User: Which surface of the target does this binder cover? The target is a STAS/SEC14 domain-containing protein from Paenibacillaceae, and the binder is a 75-residue minibinder.

Target: MFKIEYFPAKNRVVCTVESITMDEVSSYQKEYTEAMKKVKPGFTGLTDLSKGKLFTQEVAVALAPLGEMSVEKGLTKWAYYTGSAVSKMQMKRMFGDIVVSFEKLEDAEAYLNS

Starting binder: SEEERRRMRRAILRAAPSAISFTASFFGFNYNFILEEEGLEAGEESERVRELRRLFQRAVRRILRVARRLIRELN

Modelled complex:
């Protein structure tokens, strides 16, 4: 279960993700691609993971090329709203400072607006 | 113009770290999945965690390759 929304006023893509199964991968790729047709260079993004569940490795590998598309379209900042300190700590342990994540949505939005 | 090319180069170099961050989330959820299935605490290593890191590093290399291509196309 996921939702991808583009907000033109802020030039921002918001991905709300509860889970993505292998049979949903094509839909996720299609919807993200449609959002990328709408963005302008300098766009920002937010992933809402506060209700996030588990992905398999196969899903992660299949979705990874969307990062390449995001470079082509001029992404400038991406933030993660985790909704918990535990989830934030786990992301930091695995990825260090590569991942910019926040327990609170308003902090994520402040980062994207800066 | 030369100034426009410099601006575009800076934008591409800025986009790559942001895209790596975006891509990392897909692997971050998989990392949590591995921890729960294997009963690991954060920071513990396993073969699945090492495999995940290797796959993420491959995705990073692909992102950097796209960035380098875009920079070459400015010239």
């Amino acid at each position: 279960m996921f939702k991808i929304e583009y907000f033109p006023a802020k030039n921002r893509v918001v991905c709300t993700v509860e889970s993505i199964t292998m049979d949903e991968v094509s839909s996720y790729q299609k919807e993200y691609t449609e959002a990328m047709k709408k963005v302008k260079p300098g766009f920002t993004g937010l992933t809402d993971l506060s209700k996030g569940k588990l992905f398999t490795q196969e899903v992660a590998v299949a979705l990874a090329p969307l990062g390449e598309m995001s470079v082509e379209k001029g992404l400038t900042k991406w933030a993660y709203y985790t909704g918990s300190a535990v989830s934030k700590m786990q992301m930091k342990r695995m990825f260090g400072d590569i991942v910019v994540s926040f327990e609170k949505l308003e902090d994520a939005e402040a980062y994207l607006n800066s | 113009s030369e100034e426009e090319r410099r601006r575009m180069r800076r934008a591409i170099l800025r986009a790559a770290p942001s895209a790596i961050s975006f891509t990392a989330s897909f692997f971050g959820f998989n990392y949590n999945f591995i921890l729960e299935e294997e009963g690991l605490e954060a920071g513990e290593e396993s073969e699945r965690v090492r495999e995940l890191r290797r796959l993420f590093q491959r995705a990073v290399r692909r992102i950097l390759r796209v960035a380098r291509r875009l920079i070459r196309e400015l010239n």

Advisor: It covers a largely hydrophobic surface formed by helices, strands and loops. The binder's first helix makes most of the contacts, and its second lies against a target helix bearing glutamates. All structures and outcomes here are computed predictions, untested by experiment.

User: How does I63K, in the binder's second helix, fare against the start?

Advisor: It is predicted to fare far worse. Ile63 rests against target Gly67 and Glu68, whereas the lysine variant cannot be placed reliably on the target. Burying a charge there may be too costly. Isoleucine stays.

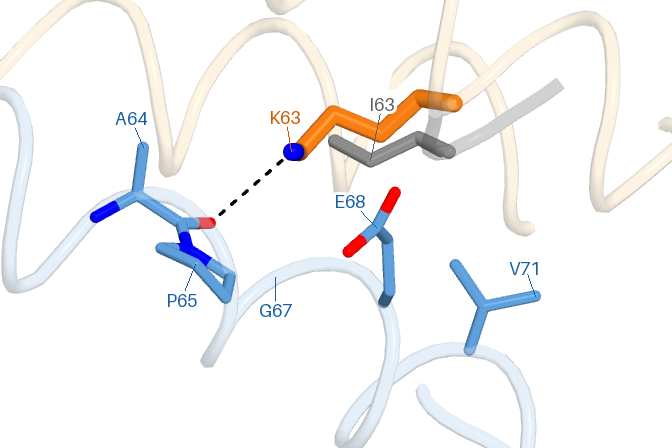
I63K near target Gly67 and Glu68, with the old side chain gray, the new one orange and target residues blue. Each close-up shows one of several predicted models, with close polar atoms joined by dashes; a bond that most other predictions lack is treated as absent in the text.

User: What's the verdict on N30A, in the first helix?

Advisor: Favourable: predicted binding improves. Asn30 hydrogen-bonds to the backbone of target Phe55 and touches Thr56 and Gln57. Alanine keeps only Gln57, while binder Phe29 gains target Lys53. Perhaps the hydrogen bond does not repay stripping water from the amide. N30A is carried forward.

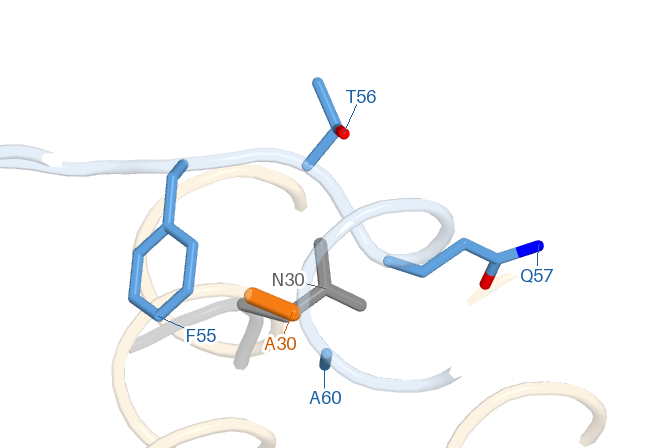
N30A beside target Phe55, Thr56 and Gln57.

User: Does A24L, in the same helix, gain or lose affinity compared with the best design so far?

Advisor: It loses predicted affinity. Leucine keeps alanine's contact with target Phe95 and adds Val99, but binder Ala15 and Leu70 lose target Val71 and Glu72, respectively. The added bulk may shift the binder, and alanine stays.

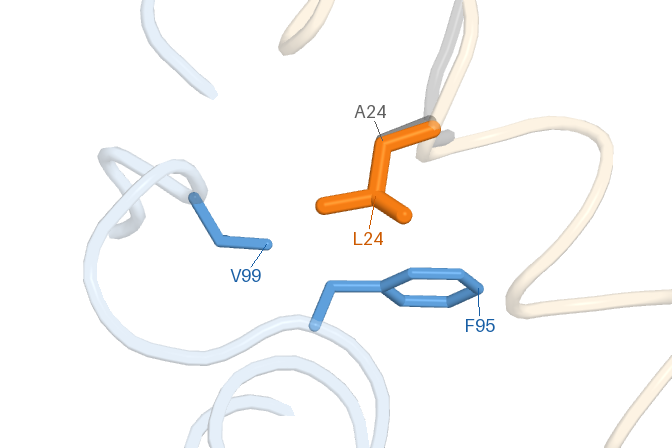
A24L beside target Phe95 and Val99.

User: How does I63L fare?

Advisor: It fares worse in the predictions and is dropped. Leucine keeps target Gly67 but trades Glu68 for Val71, while binder Ala15, Ala19 and Val66 lose contacts on that target helix. Shape seems to matter here as well as hydrophobicity.

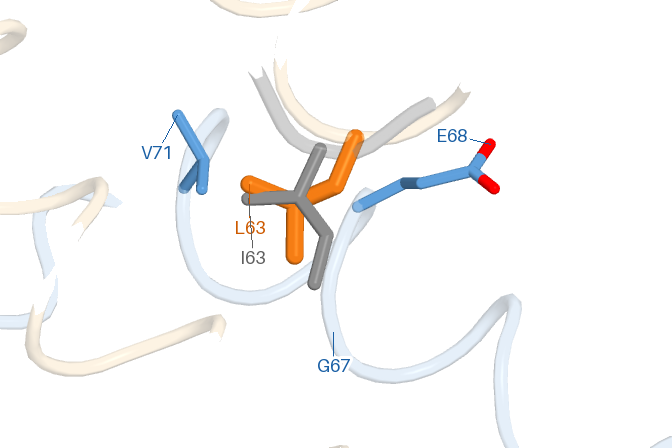
I63L near target Gly67, Glu68 and Val71.

User: What's the verdict on S21R in the first helix, with A42G in the binder's loop?

Advisor: Neutral: predicted binding is about unchanged. Arginine keeps serine's hydrogen bonds to target Tyr80 and Ile98 and adds packing against Ile98 and Val100. Glycine gives up a faint contact with target Arg93, and binder Phe29 and Ala30 lose contacts too. Gains and losses may cancel, and neither change is kept.

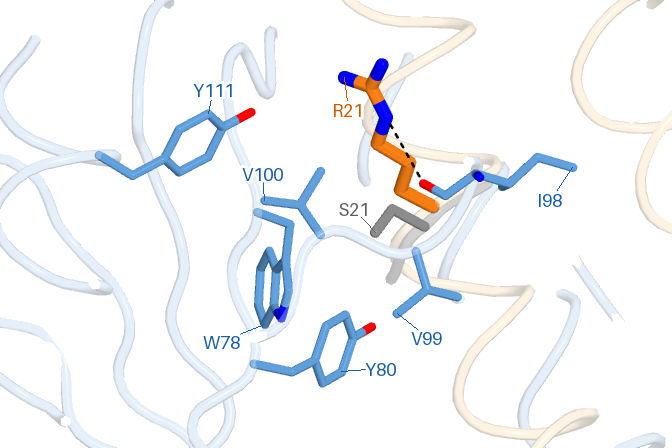
S21R near target Tyr80, Ile98 and Val100.

User: Does S21W with I34S, both in the first helix, gain or lose affinity?

Advisor: It loses a great deal of predicted affinity. Tryptophan keeps the hydrogen bonds and adds packing on target Ile98, Val99 and Val100. Ser34 hydrogen-bonds to target Gln57, which isoleucine only grazes, and binder Ala15 loses target Val71. These contacts do not explain so large a fall, and neither change can be blamed alone. Both are dropped.

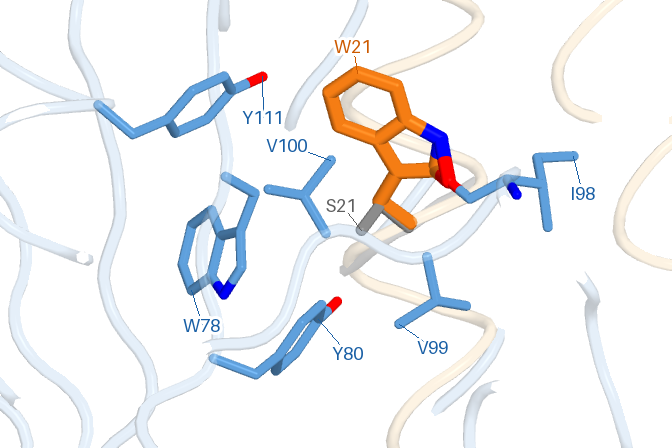
S21W near target Ile98, Val99 and Val100.

User: How does F27S in the first helix fare, paired with V49A in the second?

Advisor: Far worse, with no dependable predicted arrangement of the complex. Phe27 lies against target Ala60, Val61, Ala64 and Phe95, while binder Val49 has no lasting target contact. Losing the ring from that hydrophobic patch is the likelier cause, though no variant isolates it. Neither change stays.

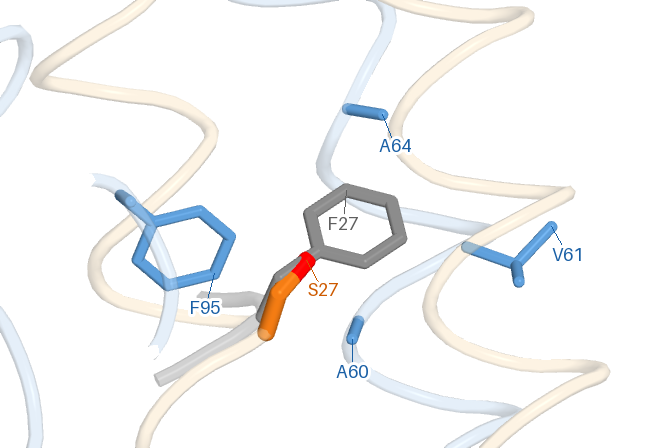
F27S among target Ala60, Val61, Ala64 and Phe95.

User: What's the verdict on F29P, in the first helix?

Advisor: Favourable, with stronger modelled binding. Proline keeps target Leu49 and Phe55 but lets go of Gly52 and Lys53. Binder Ser25 gains a hydrogen bond to target Thr47 and binder Ala24 reaches target Val99, while binder Ser21 and Phe22 lose hydrogen bonds. Proline often bends a helix, so it may reseat this one. F29P is carried forward.

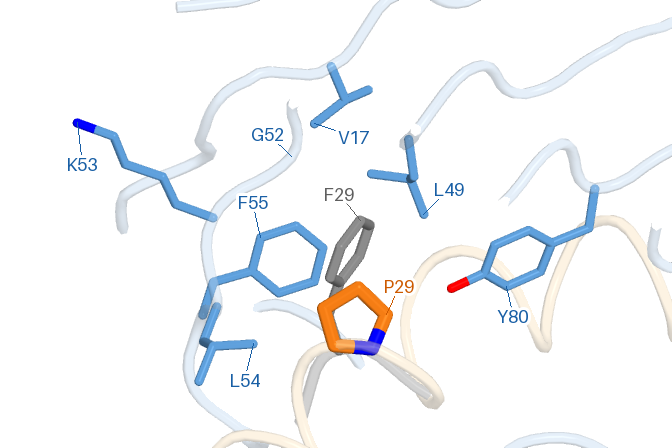
F29P near target Leu49, Gly52, Lys53 and Phe55.

User: Does R14Y with A30S, both in the first helix, gain or lose affinity?

Advisor: It loses computed affinity, and both are dropped. Binder position 14 only brushes target Thr76 either way. Ser30 keeps target Gln57 and adds hydrogen bonds to the Phe55 and Thr56 backbone, while binder Arg62 loses a salt bridge to target Glu68. As with asparagine, a small polar group may be costly here, but R14Y could contribute.

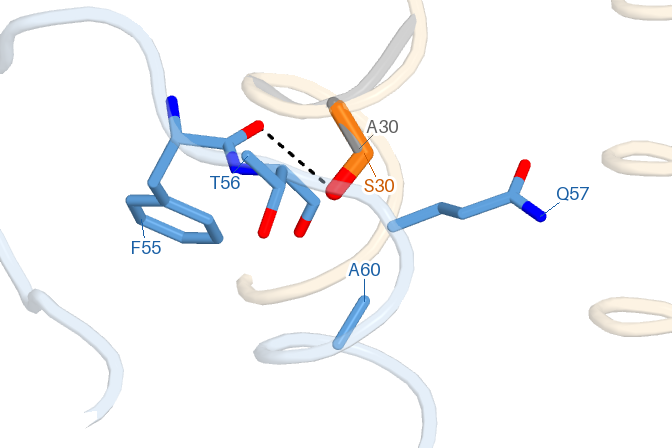
A30S beside target Phe55, Thr56 and Gln57.

User: How does A30Y compare with the best design so far?

Advisor: It is predicted to fare about equally. Tyrosine extends alanine's contact with target Gln57 across Leu54, Phe55 and Thr56, but losses elsewhere include binder Ser25's hydrogen bond to target Thr47. There seems to be room for a ring without a net benefit, so alanine stays.

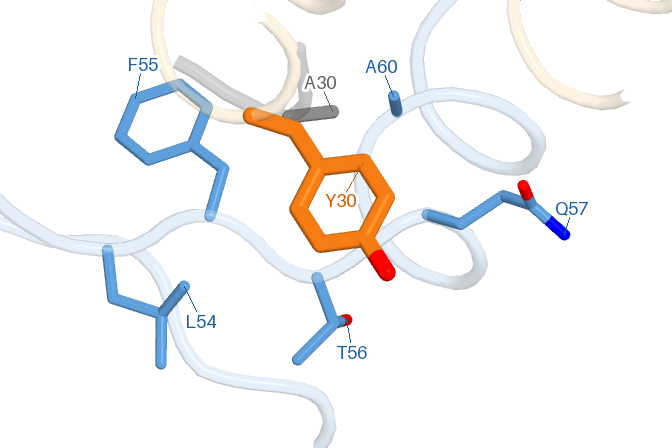
A30Y along target Leu54, Phe55, Thr56 and Gln57.

User: What's the verdict on S21Q?

Advisor: Favourable: binding is expected to improve. Ser21 at this stage hydrogen-bonds to the backbone of target Val100. Glutamine keeps that bond, adds one to the Ile98 backbone and nestles against target Trp78 and Val99. Its longer reach may outweigh some packing lost by binder Ala24, Ser25 and Phe27. S21Q is carried forward.

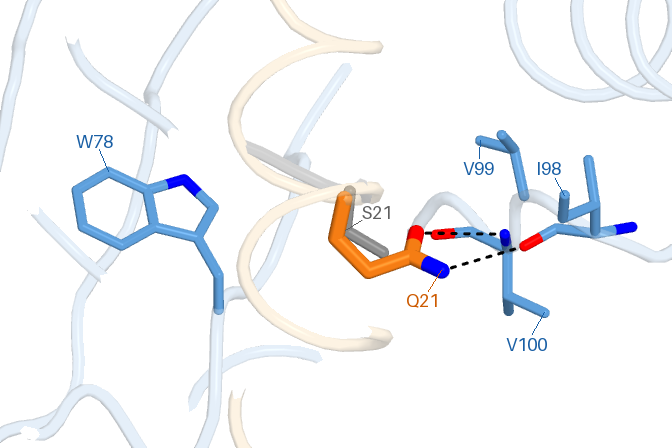
S21Q near target Trp78, Ile98, Val99 and Val100.

User: Does F33E, late in the first helix, gain or lose affinity?

Advisor: Neither; predicted affinity is about conserved. Glutamate covers target Leu54, Phe55 and Thr56 as phenylalanine does, and adds a hydrogen bond to the Thr56 backbone. This loop apparently needs no ring here, but the change is not kept.

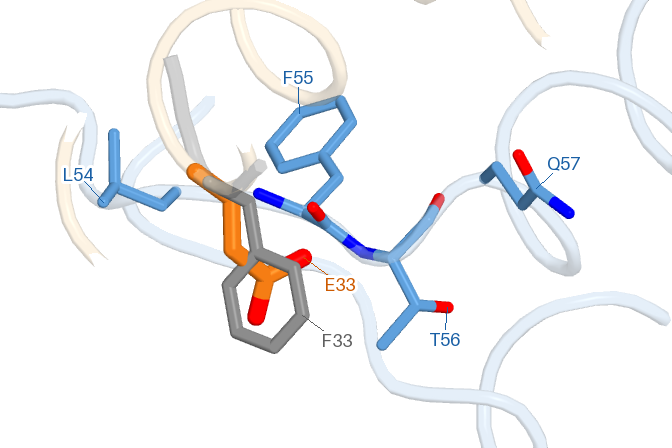
F33E beside target Leu54, Phe55 and Thr56.

User: How does T23L with S25V fare, midway along that helix?

Advisor: It fares worse in the predictions. Leucine presses on target Ala64, which threonine hardly reaches. Valine touches target Thr47 and Tyr80 but cannot make serine's hydrogen bond to Thr47, and binder Gln21 loses its bond to target Ile98. Either lost bonding or added bulk could be responsible. Both are dropped.

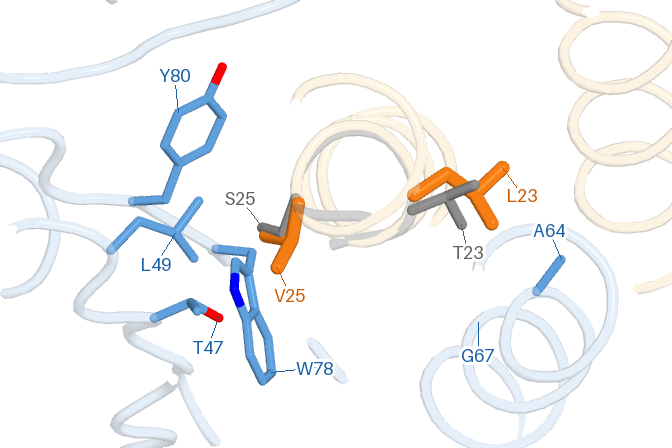
S25V and T23L near target Thr47, Ala64, Gly67 and Tyr80.

User: What's the verdict on A24W with F33I?

Advisor: Unfavourable, with weaker predicted binding. Isoleucine keeps phenylalanine's loop contacts. Tryptophan adds target Met91 and Phe95 to alanine's Tyr80 and Val99, but binder Phe27 loses target Phe95 and binder Ser25 loses its hydrogen bond. Together with A24L, this suggests crowding at position 24, though F33I may play a part. Neither stays.

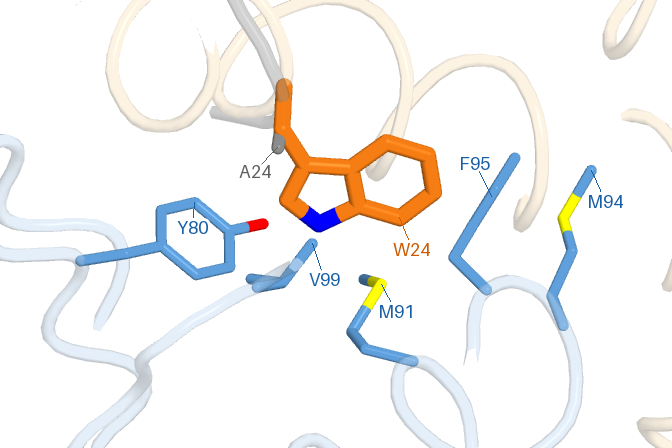
A24W among target Tyr80, Met91, Phe95 and Val99.

User: Does S18A with N32E, both in the first helix, gain or lose affinity?

Advisor: It gains predicted affinity. Alanine gives up serine's hydrogen bond to the target Thr76 backbone but sits against Leu75, Thr76 and Lys77. Glutamate exchanges asparagine's hydrogen bond to target Gln90 for one to Ser87, and contacts Leu54, Gln90 and Met91. That broader reach may help, but the credit cannot be divided. Both are carried forward.

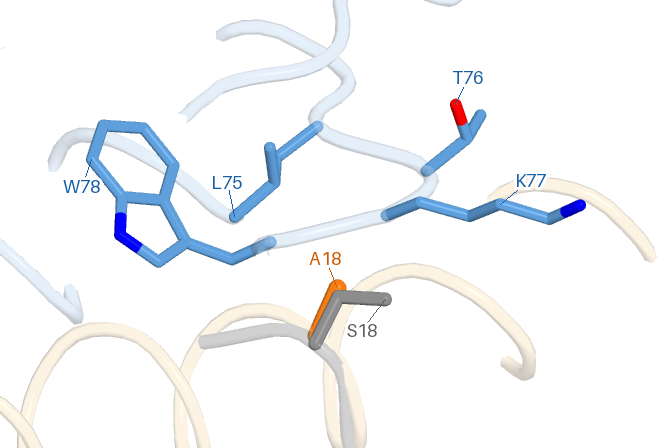
S18A beside target Leu75, Thr76 and Lys77.

User: How does F33S fare?

Advisor: About equally, by prediction. Serine replaces the ring's packing on target Leu54, Phe55 and Thr56 with a hydrogen bond to the Phe55 backbone, and binder Ala30 and Glu32 lose some contact. The position again looks tolerant. Phenylalanine stays.

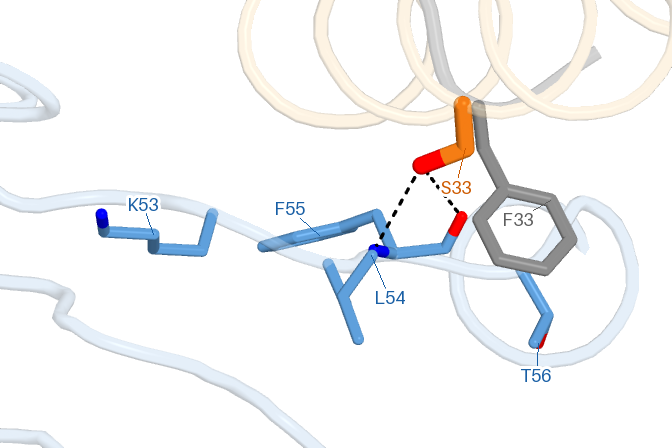
F33S beside target Leu54, Phe55 and Thr56.

User: What's the verdict on L55F, in the binder's second helix?

Advisor: Neutral: modelled binding hardly moves. Phenylalanine keeps leucine's contact with target Val61 and adds Gln57. Binder Val49 and Glu51 gain contacts while Ala24 and Ala30 lose some, so one helix may benefit at the other's expense. Leucine stays.

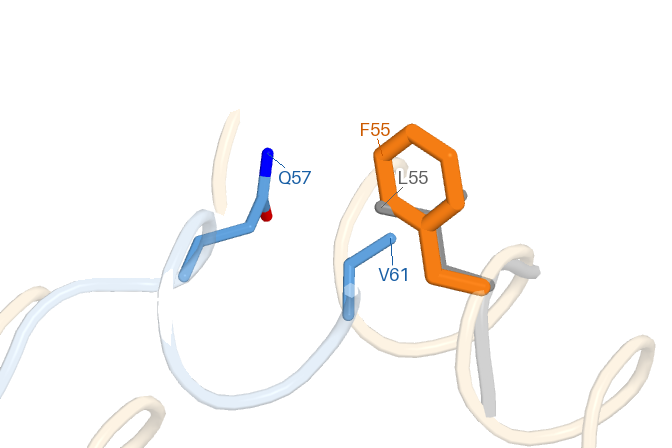
Binder L55F near target Gln57 and Val61.

User: Which design is best overall?

Advisor: The one carrying S18A, S21Q, F29P, N30A and N32E. It is predicted to fare far better than the start, with a confidently modelled interface.

Its sequence: SEEERRRMRRAILRAAPAAIQFTASFFGPAYEFILEEEGLEAGEESERVRELRRLFQRAVRRILRVARRLIRELN

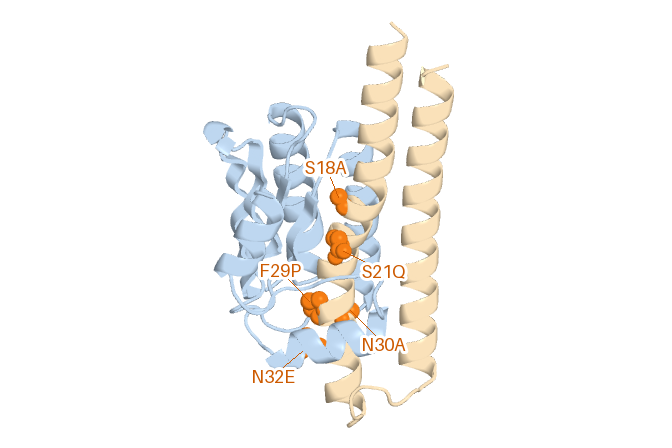
The final complex, with the target pale blue, the binder pale orange and side chains that differ from the start as orange spheres.

User: What does this target want from a binder?

Advisor: The predictions favour an aromatic core on the first helix. Binder Phe22 meets target Tyr32, Leu66 and Trp78; binder Phe26 meets target Tyr28, Phe55 and Leu63; and binder Phe27 meets target Val61 and Phe95. The case for Phe22 and Phe26 rests on contacts alone, as does that for binder Arg69's salt bridge to target Glu72.

Around that core, they favour a binder with alanine at 24 and 30, proline at 29, and glutamine at 21 to reach the target backbone. Paired changes also support Ala18 with Glu32, and keeping Ser25 for its bond to target Thr47. Binder position 33 accepts varied side chains, and 55 takes leucine or phenylalanine.

They argue against lysine or leucine in place of binder Ile63, bulk at 24, small polar residues at 30 and, probably, removing the ring at 27. Extra local contact tends not to help when it loosens the rest of the interface.